A binder for this site on a MarR family DNA-binding transcriptional regulator faces a mixed chemical problem. The target's helices expose nonpolar side chains close to acidic and basic ones, so a partner must cover hydrocarbon while leaving each nearby charge with water or a suitable polar group.

Target sequence: MDASTPSVATQPNDAASDFGHRTLNERPGFLIRRLHQIHVALFMEECAPEGITPVQYSLLTALAQLGPSEQVVLSRAVGLDRANTADVIIRLAQRKLLQSRVSRTDRRKKVAELTEIGRAVLARLETRVARAHERTIAALPAEARETFLDYLHLLVERNTEHSRGPLGNAGGQRNAARID

Starting design, a 94-residue minibinder: MSDDEDDEAFMEALIRRIFEQAAAEGSSVAEILAAYEDAHVSLVMRRFRKRHPGREPSEDDLWSAMKEVHESPMFQRADRQFFEQLAERLAASQ

This is the structural model for those sequences.
């Protein structure tokens, strides 16, 4: 008997109370990580012609929604640390999808803003990204998909304080935000 | 040795290692992207520390160093190479 298997008194319907005892493939943290890996692969398949990664797309989308924004605002909006956010901004600026300018209120700060080229790329990506997301959840019954998204939104919204990236990541994590 | 030649060799080695590891271990696209993002930050920090030993970069220092690297033709070639190899890997797995 796998040590992760619930006790005889525990049934699948009681899963919420016994997550620590589930097999690896049944744990929500593992499932979330595997689903993320699957989604990233599908995203890159669909979006390869534009050469835009999921993080880059998130930053462009944040700019479309928020308007001109400082790096710290974008960092919080997309859940990246400052080094990764700066890297993404500069790479997208090199492609002319956004531009940086000095803040009107603090000349030491930079403000990123979508260009017309960036808006055109987002428009071209809209259908491709939609297909990537549809493929990610396609195994769900059609009537269950909105509820699934509602639950994801609820979990993210209620736990936002846990999503902040640490300043100057330490250790060997695979987060691209590693500094030194 | 010029900074550009040194940086080019560094990035070529990292990209090669990323895809060699992916082929050997079956790395996910997410893992490949994360490793490449780590390579960017590593290159920028390596170059900054060579020029300013013992100094930690301020936010302005980091921004300037990143801009210099990303605007170089060497890095733009490396970036294009990376995404071409990623696309080939994605096509092979279809």
């Amino acid at each position: 008997m796998d040590a992760s298997t619930p006790s005889v008194a525990t049934q699948p319907n009681d899963a919420a109370s016994d997550f620590g005892h589930r097999t690896l493939n049944e744990r929500p943290g593992f499932l979330i990580r595997r689903l993320h890996q699957i989604h990233v692969a599908l995203f890159m398949e669909e979006c390869a012609p534009e050469g835009i990664t999921p993080v880059q797309y998130s930053l462009l989308t944040a700019l479309a929604q928020l308007g001109p924004s400082e790096q710290v605002v974008l960092s919080r909006a997309v859940g990246l640390d400052r080094a990764n956010t700066a890297d993404v901004i500069i790479r997208l600026a090199q492609r002319k999808l956004l531009q940086s300018r000095v803040s009107r209120t603090d000349r030491r700060k930079k403000v990123a803003e979508l260009t017309e080229i960036g808006r055109a790329v987002l428009a071209r990506l809209e259908t491709r990204v939609a297909r990537a997301h549809e493929r990610t959840i396609a195994a769900l019954p059609a009537e269950a998909r909105e509820t699934f998204l509602d639950y994801l939104h609820l979990l993210v919204e209620r736990n936002t304080e846990h999503s902040r990236g640490p300043l100057g990541n330490a250790g060997g994590q695979r987060n691209a935000a590693r500094i030194d | 040795m010029s900074d550009d030649e040194d940086d080019e060799a560094f990035m070529e080695a990292l990209i090669r290692r990323i895809f060699e590891q992916a082929a050997a271990e079956g790395s996910s696209v997410a893992e490949i992207l994360a490793a490449y993002e780590d390579a960017h930050v590593s290159l920028v920090m390596r170059r900054f520390r060579k020029r300013h030993p013992g100094r930690e970069p301020s936010e302005d220092d980091l921004w300037s160093a990143m801009k210099e690297v990303h605007e170089s033709p060497m890095f733009q070639r490396a970036d294009r190479q990376f995404f071409e190899q990623l696309a080939e890997r994605l096509a092979a797995s279809q």

At the start, the binder's second helix lies against target Val40, Ala41 and Met44, its third follows the target helix bearing Asp87, Ile90 and Arg91, and its fourth reaches both regions. All structures and binding effects described here are computed, and none has been checked by experiment.

## Variant 1: V29I/A87Y

V29I/A87Y is predicted to improve binding greatly over the starting design. In the binder's second helix, Val29 touches target Val40, Ala41 and Met44, whereas Ile29 keeps only Ala41. In the fourth helix, Ala87 has no steady partner, but Tyr87 reaches target Met44 and Ala48. Covering this nonpolar patch with a ring plausibly supplies the gain, although neither substitution is tested alone. Both are carried forward.

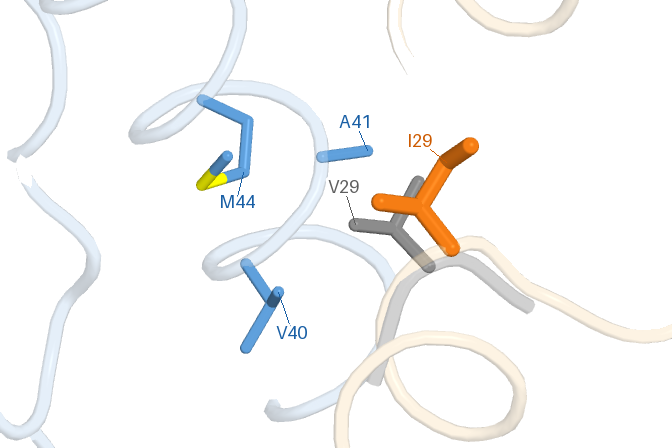
V29I, with the old side chain in gray, the new one in orange, and target Val40, Ala41 and Met44 in blue. The close-ups each come from a single predicted structure, whose polar contacts are dashed; the text goes by what most predictions agree on, which may be fewer bonds.

## Variant 2: A30R/F75L

A30R/F75L is a poorer predicted binder than the best design so far and is set aside. Binder Ala30 rests against target Gln37 and Val40; Arg30 keeps Val40 but exchanges Gln37 for His36. Binder Phe75 grazes target Arg91, while Leu75 has no lasting contact. A long, charged side chain may fit position 30 poorly, though the lost ring could also matter.

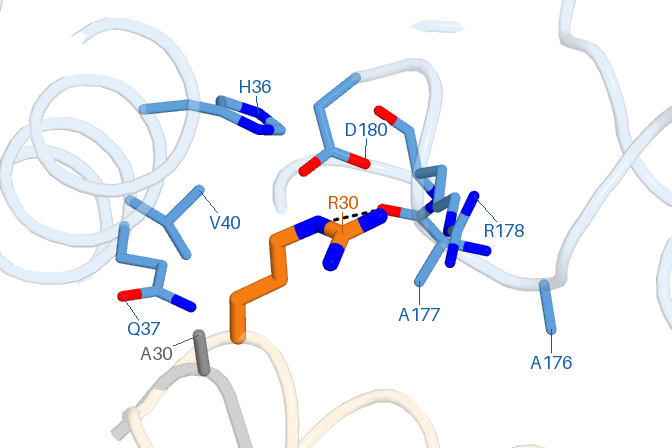
A30R beside target residues including His36, Gln37 and Val40.

## Variant 3: D60N/H70E

D60N/H70E, in the binder's third helix, is predicted to be severely damaging and is dropped. Binder Asp60 forms a salt bridge with target Lys110, while His70 hydrogen-bonds to target Asp87 and lies against Ile90 and Arg91. Neither replacement holds a steady contact, and the binder docks differently. Repulsion between Glu70 and target Asp87 is a reasonable, unproven explanation.

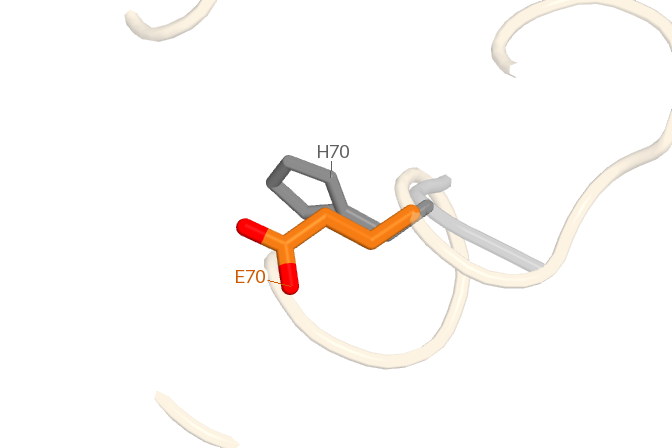
H70E, with the old binder laid onto the new pose and no target residue near enough to draw.

## Variant 4: L33F/E71K

L33F/E71K is expected to hurt binding badly and is not kept. Binder Phe33 meets target Thr53 just as leucine does, and position 71 only brushes target Gln94 with either charge. These contacts do not explain the loss.

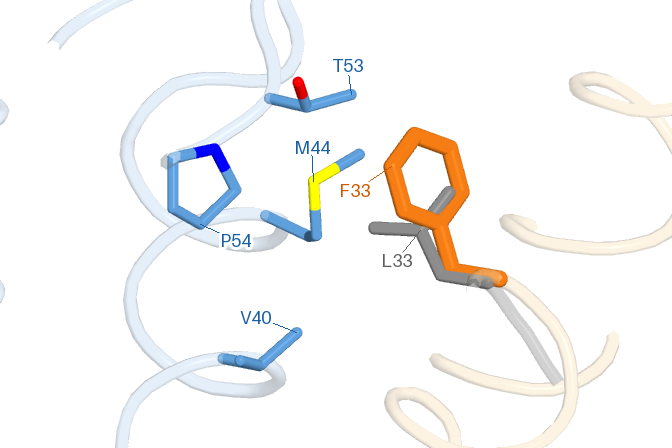
L33F among target Val40, Met44, Thr53 and Pro54.

## Variant 5: V41H/E71P

V41H/E71P gives a far poorer predicted binder and is discarded. Binder Val41 sits against target Ala83 and Asn84, and Glu71 lies at the rim near target Gln94. The variant cannot be placed reliably, so its contacts are unknown. Histidine may crowd the valine's space, and proline, lacking a backbone NH, may disturb the third helix.

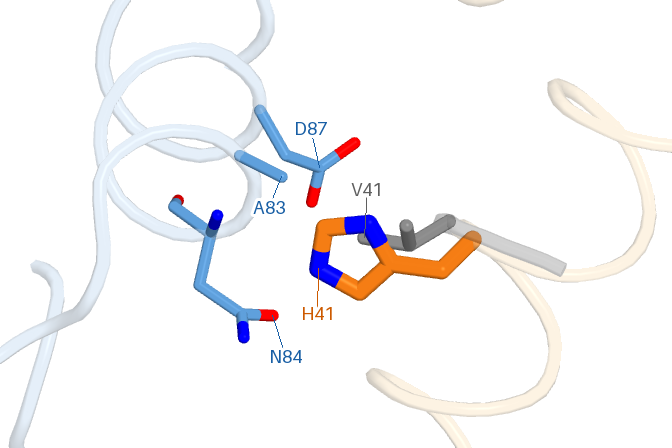
V41H laid onto the earlier design's pose, near target Ala83, Asn84 and Asp87.

## Variant 6: Q81E/Q94R

Q81E/Q94R is predicted to be tolerated, without gain, and is not adopted. Binder position 81 has no steady contact in either form. At the binder's C terminus, Arg94 turns a glancing contact with target Glu45 into a salt bridge. Such a pair probably earns little where water competes for both charges.

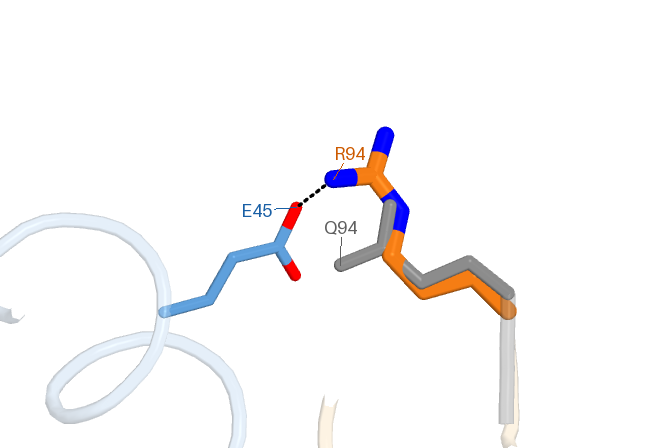
Q94R beside target Glu45.

## Variant 7: A30K/D60L

A30K/D60L is predicted to impair binding, so neither substitution stays. Binder Lys30 retains alanine's contacts with target Gln37 and Val40 and adds His36. Binder Leu60 touches target Arg108 in place of aspartate's salt bridge to Lys110, and binder Glu59 loses its bridge to target Arg82. Either bulk at position 30 or weaker charge pairing could be responsible.

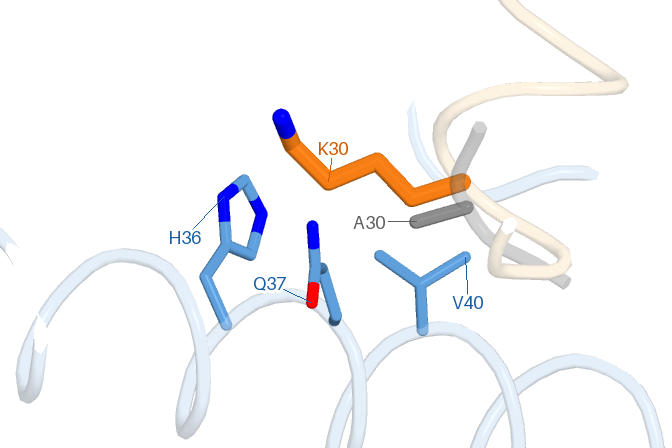
A30K with target His36, Gln37 and Val40.

## Variant 8: E12A/Q94R

E12A/Q94R is expected neither to help nor to hurt, and the best design so far stands. Position 12, in the binder's first helix, makes no steady contact before or after. Here binder Arg94 only skims target Glu45, as glutamine does, suggesting that the terminal salt bridge forms inconsistently.

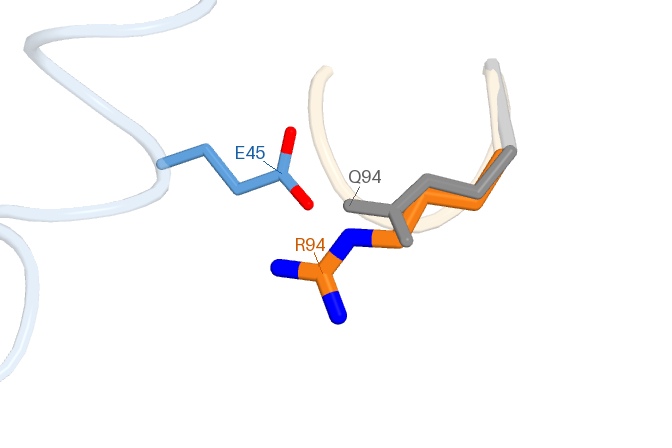
Q94R and target Glu45.

## Variant 9: H40V/E59D

H40V/E59D is predicted to be highly advantageous. Binder His40, in the second helix, hydrogen-bonds to target Asp87 and leans on Arg91; the smaller Val40 hardly reaches either. In the third helix, Asp59 preserves glutamate's salt bridge to target Arg82 with a shorter side chain. Binder Leu62 now also meets Arg82 and Ile29 reaches target Met44, while binder Met66 leaves target Ala83.

The smaller residues may let the helices settle more favorably, outweighing the lost hydrogen bond, but their contributions cannot be separated. Both join V29I/A87Y in the best design so far.

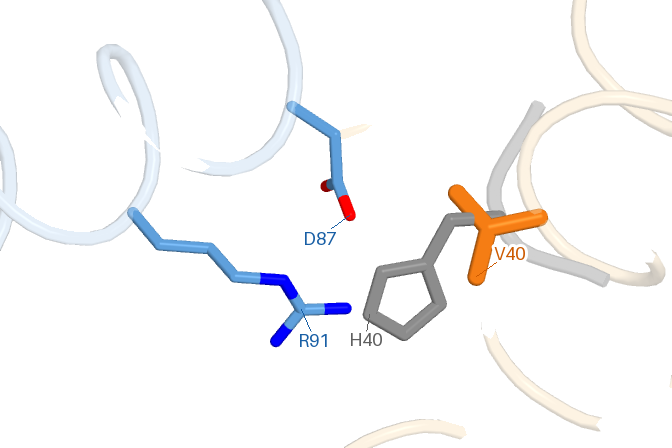
H40V opposite target Asp87 and Arg91.

## Variant 10: A30W/H70Q

A30W/H70Q is a much poorer predicted binder than variant 9 and is rejected. No dependable docking emerges. Tryptophan may be too large for alanine's place against target Gln37 and Val40, and glutamine may not reproduce the way binder His70 bonds to target Asp87 while covering Ile90 and Arg91.

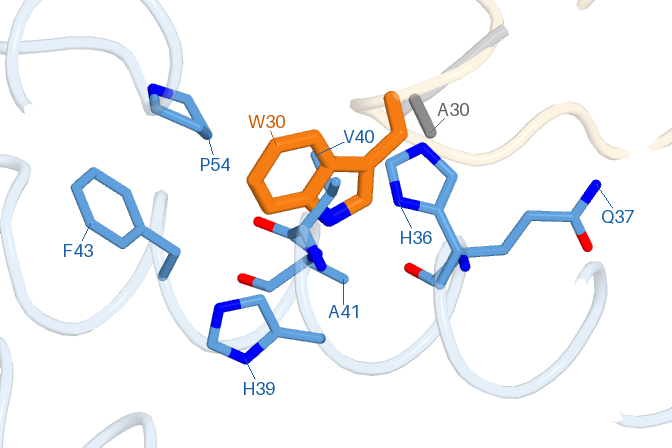
A30W laid onto the earlier design's pose, among target residues including His36, Gln37 and Val40.

## Variant 11: L33Q/Y36K

L33Q/Y36K, in the binder's second helix, is expected to hurt and is left behind. Binder Leu33 now rests on target Met44, and Gln33 keeps that contact with a polar amide less suited to it. Where binder Tyr36 grazes target Arg91, Lys36 brings a like charge close. Binder Ile29 also loses Met44. Repulsion and poorer nonpolar packing may both contribute.

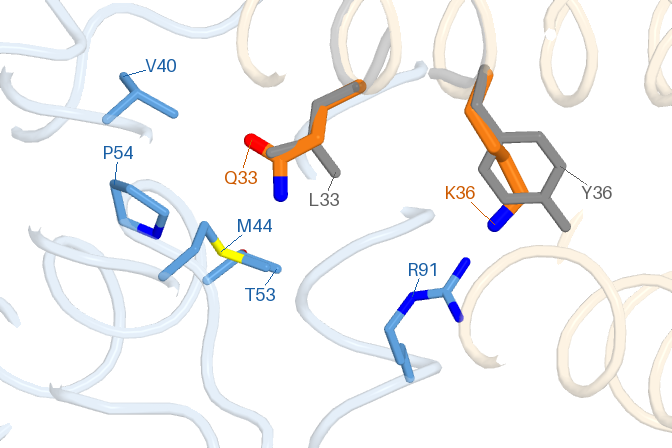
L33Q/Y36K with target Val40, Met44, Thr53, Pro54 and Arg91.

## Variant 12: S28N/A30M

S28N/A30M is predicted to be damaging and is not retained. In a binder loop, Asn28 adds a hydrogen bond to serine's contact with target Gln37, while Met30 extends alanine's footprint to target His36. However, binder Ile29 loses target Ala41 and Met44. The larger side chains may lift this end of the helix off the nonpolar patch.

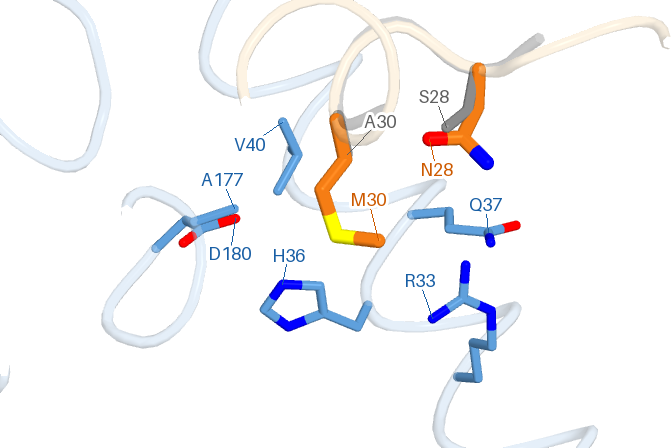
S28N/A30M near target residues including Arg33, His36, Gln37 and Val40.

## Variant 13: M66A/Q94R

M66A/Q94R leaves predicted binding about the same and is not taken forward. Binder Met66 spans target Ala86, Asp87 and Ile90, whereas Ala66 reaches only Ile90. Binder position 94 touches target Glu45 either way. Despite its broad footprint, the methionine appears dispensable.

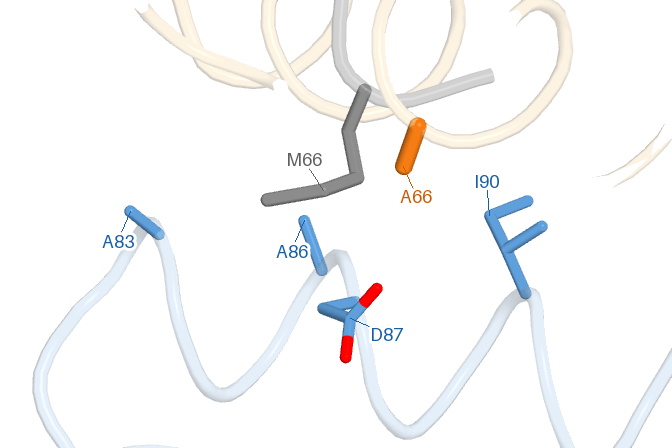
M66A facing target Ala83, Ala86, Asp87 and Ile90.

## Variant 14: S42A/Q94R

S42A/Q94R is predicted to be neutral, so the design stays as it is. Neither serine nor alanine at binder position 42 steadily engages the target. Binder Arg94 adds a salt bridge to glutamine's contact with target Glu45, again without evident benefit.

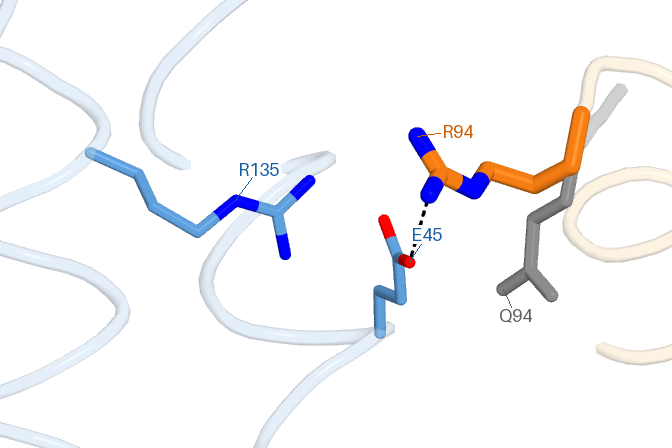
Q94R with target Glu45 and Arg135.

## Variant 15: S42T/F83T

S42T/F83T is predicted to be tolerated, with no advantage to carry forward. Binder position 42 still lacks a partner. In the fourth helix, Thr83 gives up phenylalanine's contact with target Thr53, which suggests that this contact contributes little.

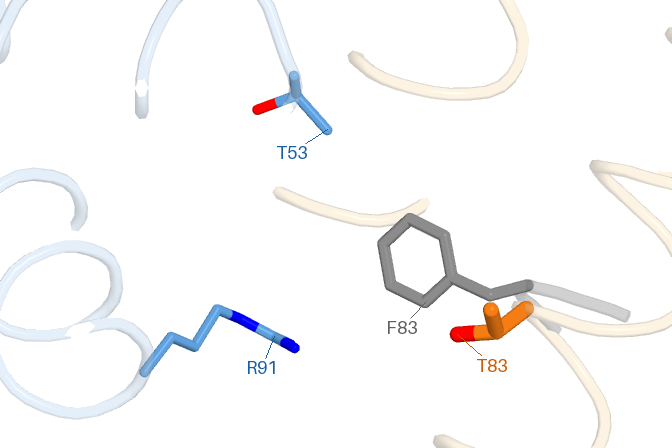
F83T near target Thr53 and Arg91.

## Variant 16: R49Q/K67R

R49Q/K67R is expected to make little difference and is not adopted. Binder Gln49 loses arginine's faint contact with target Ala170, and binder Arg67 brushes target Ile90 as lysine does. The bridge from binder Asp60 to target Lys110 disappears, as it also does in variant 13, so it seems inessential.

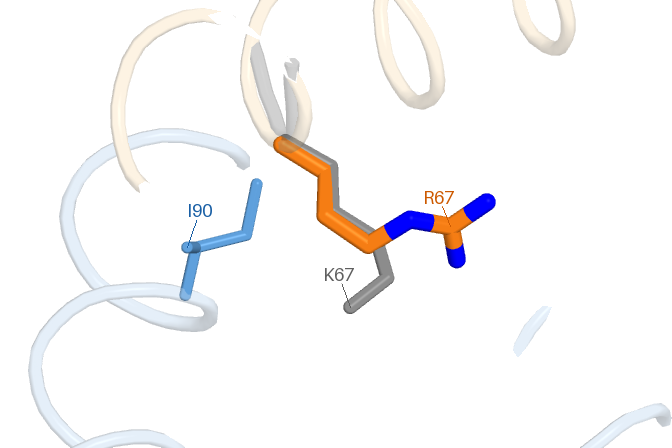
K67R beside target Ile90.

## Variant 17: L33F/E37V

L33F/E37V is predicted to impair binding severely and is discarded. Binder Phe33 contacts target Thr53 instead of leucine's partner Met44, and binder Ile29 loses Met44 too. Binder Glu37 lightly touches target Val55 and Asn84, and Val37 only Asn84. New polar links from binder Glu31 to target Arg33 and Gln37 do not compensate. Both variants containing L33F fare badly, suggesting that the rigid ring fits poorly, although neither isolates it.

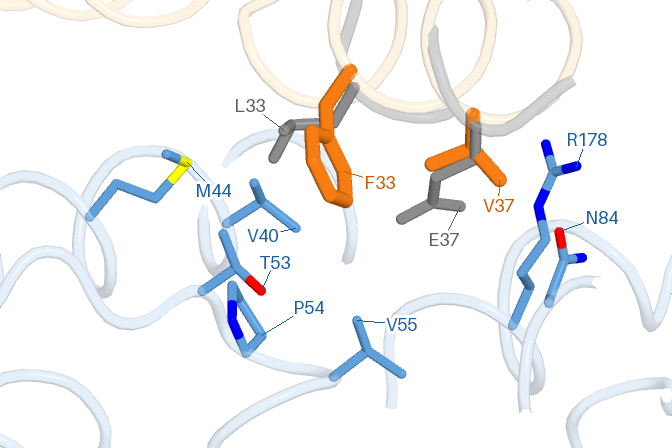
L33F/E37V among target residues including Met44, Thr53, Val55 and Asn84.

## What the target favors

The best design overall is variant 9, which carries V29I/H40V/E59D/A87Y and is a far better predicted binder than the start, with a confidently modeled interface.

Final sequence: MSDDEDDEAFMEALIRRIFEQAAAEGSSIAEILAAYEDAVVSLVMRRFRKRHPGREPSDDDLWSAMKEVHESPMFQRADRQFFEQLYERLAASQ

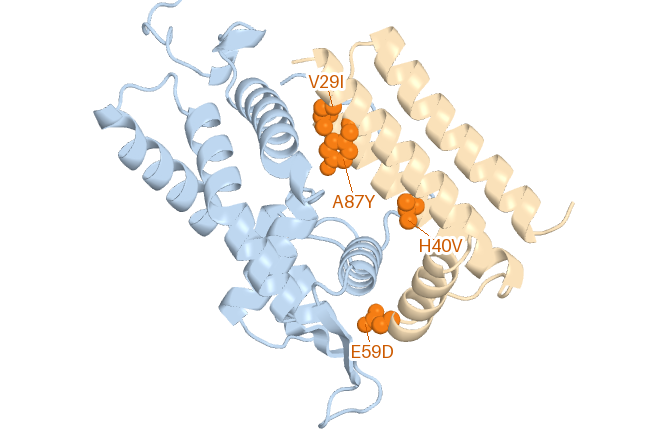
The whole final complex, with the target pale blue, the binder pale orange and the side chains that differ from the start as orange spheres.

The predictions favor nonpolar cover around target Met44, supplied by binder Ile29, Leu33, Tyr87 and Leu90, with a small alanine at position 30 against target Gln37 and Val40. On the other main target helix, they favor binder His70, which combines a hydrogen bond to target Asp87 with packing against Ile90 and Arg91, and compact valines at binder positions 40 and 41. Binder Asp59 and Asp79 offer acidic partners to target Arg82 and Arg91, and binder Trp63 covers a broad surface around target Ile89 and Ile90. The roles of Trp63, Asp79 and Leu90 rest on modeled contacts alone.

Because the substitutions come in pairs, the cautions are also inferences. On the binder, the predictions argue against bulk at position 30, an aromatic or polar residue at 33, a positive charge at 36, replacement of His70, and proline in the third helix. Adding a salt bridge at the C terminus brings no predicted gain. Side chains that fit the nonpolar patch and respect the neighboring charges appear to matter more than extra contacts at the rim.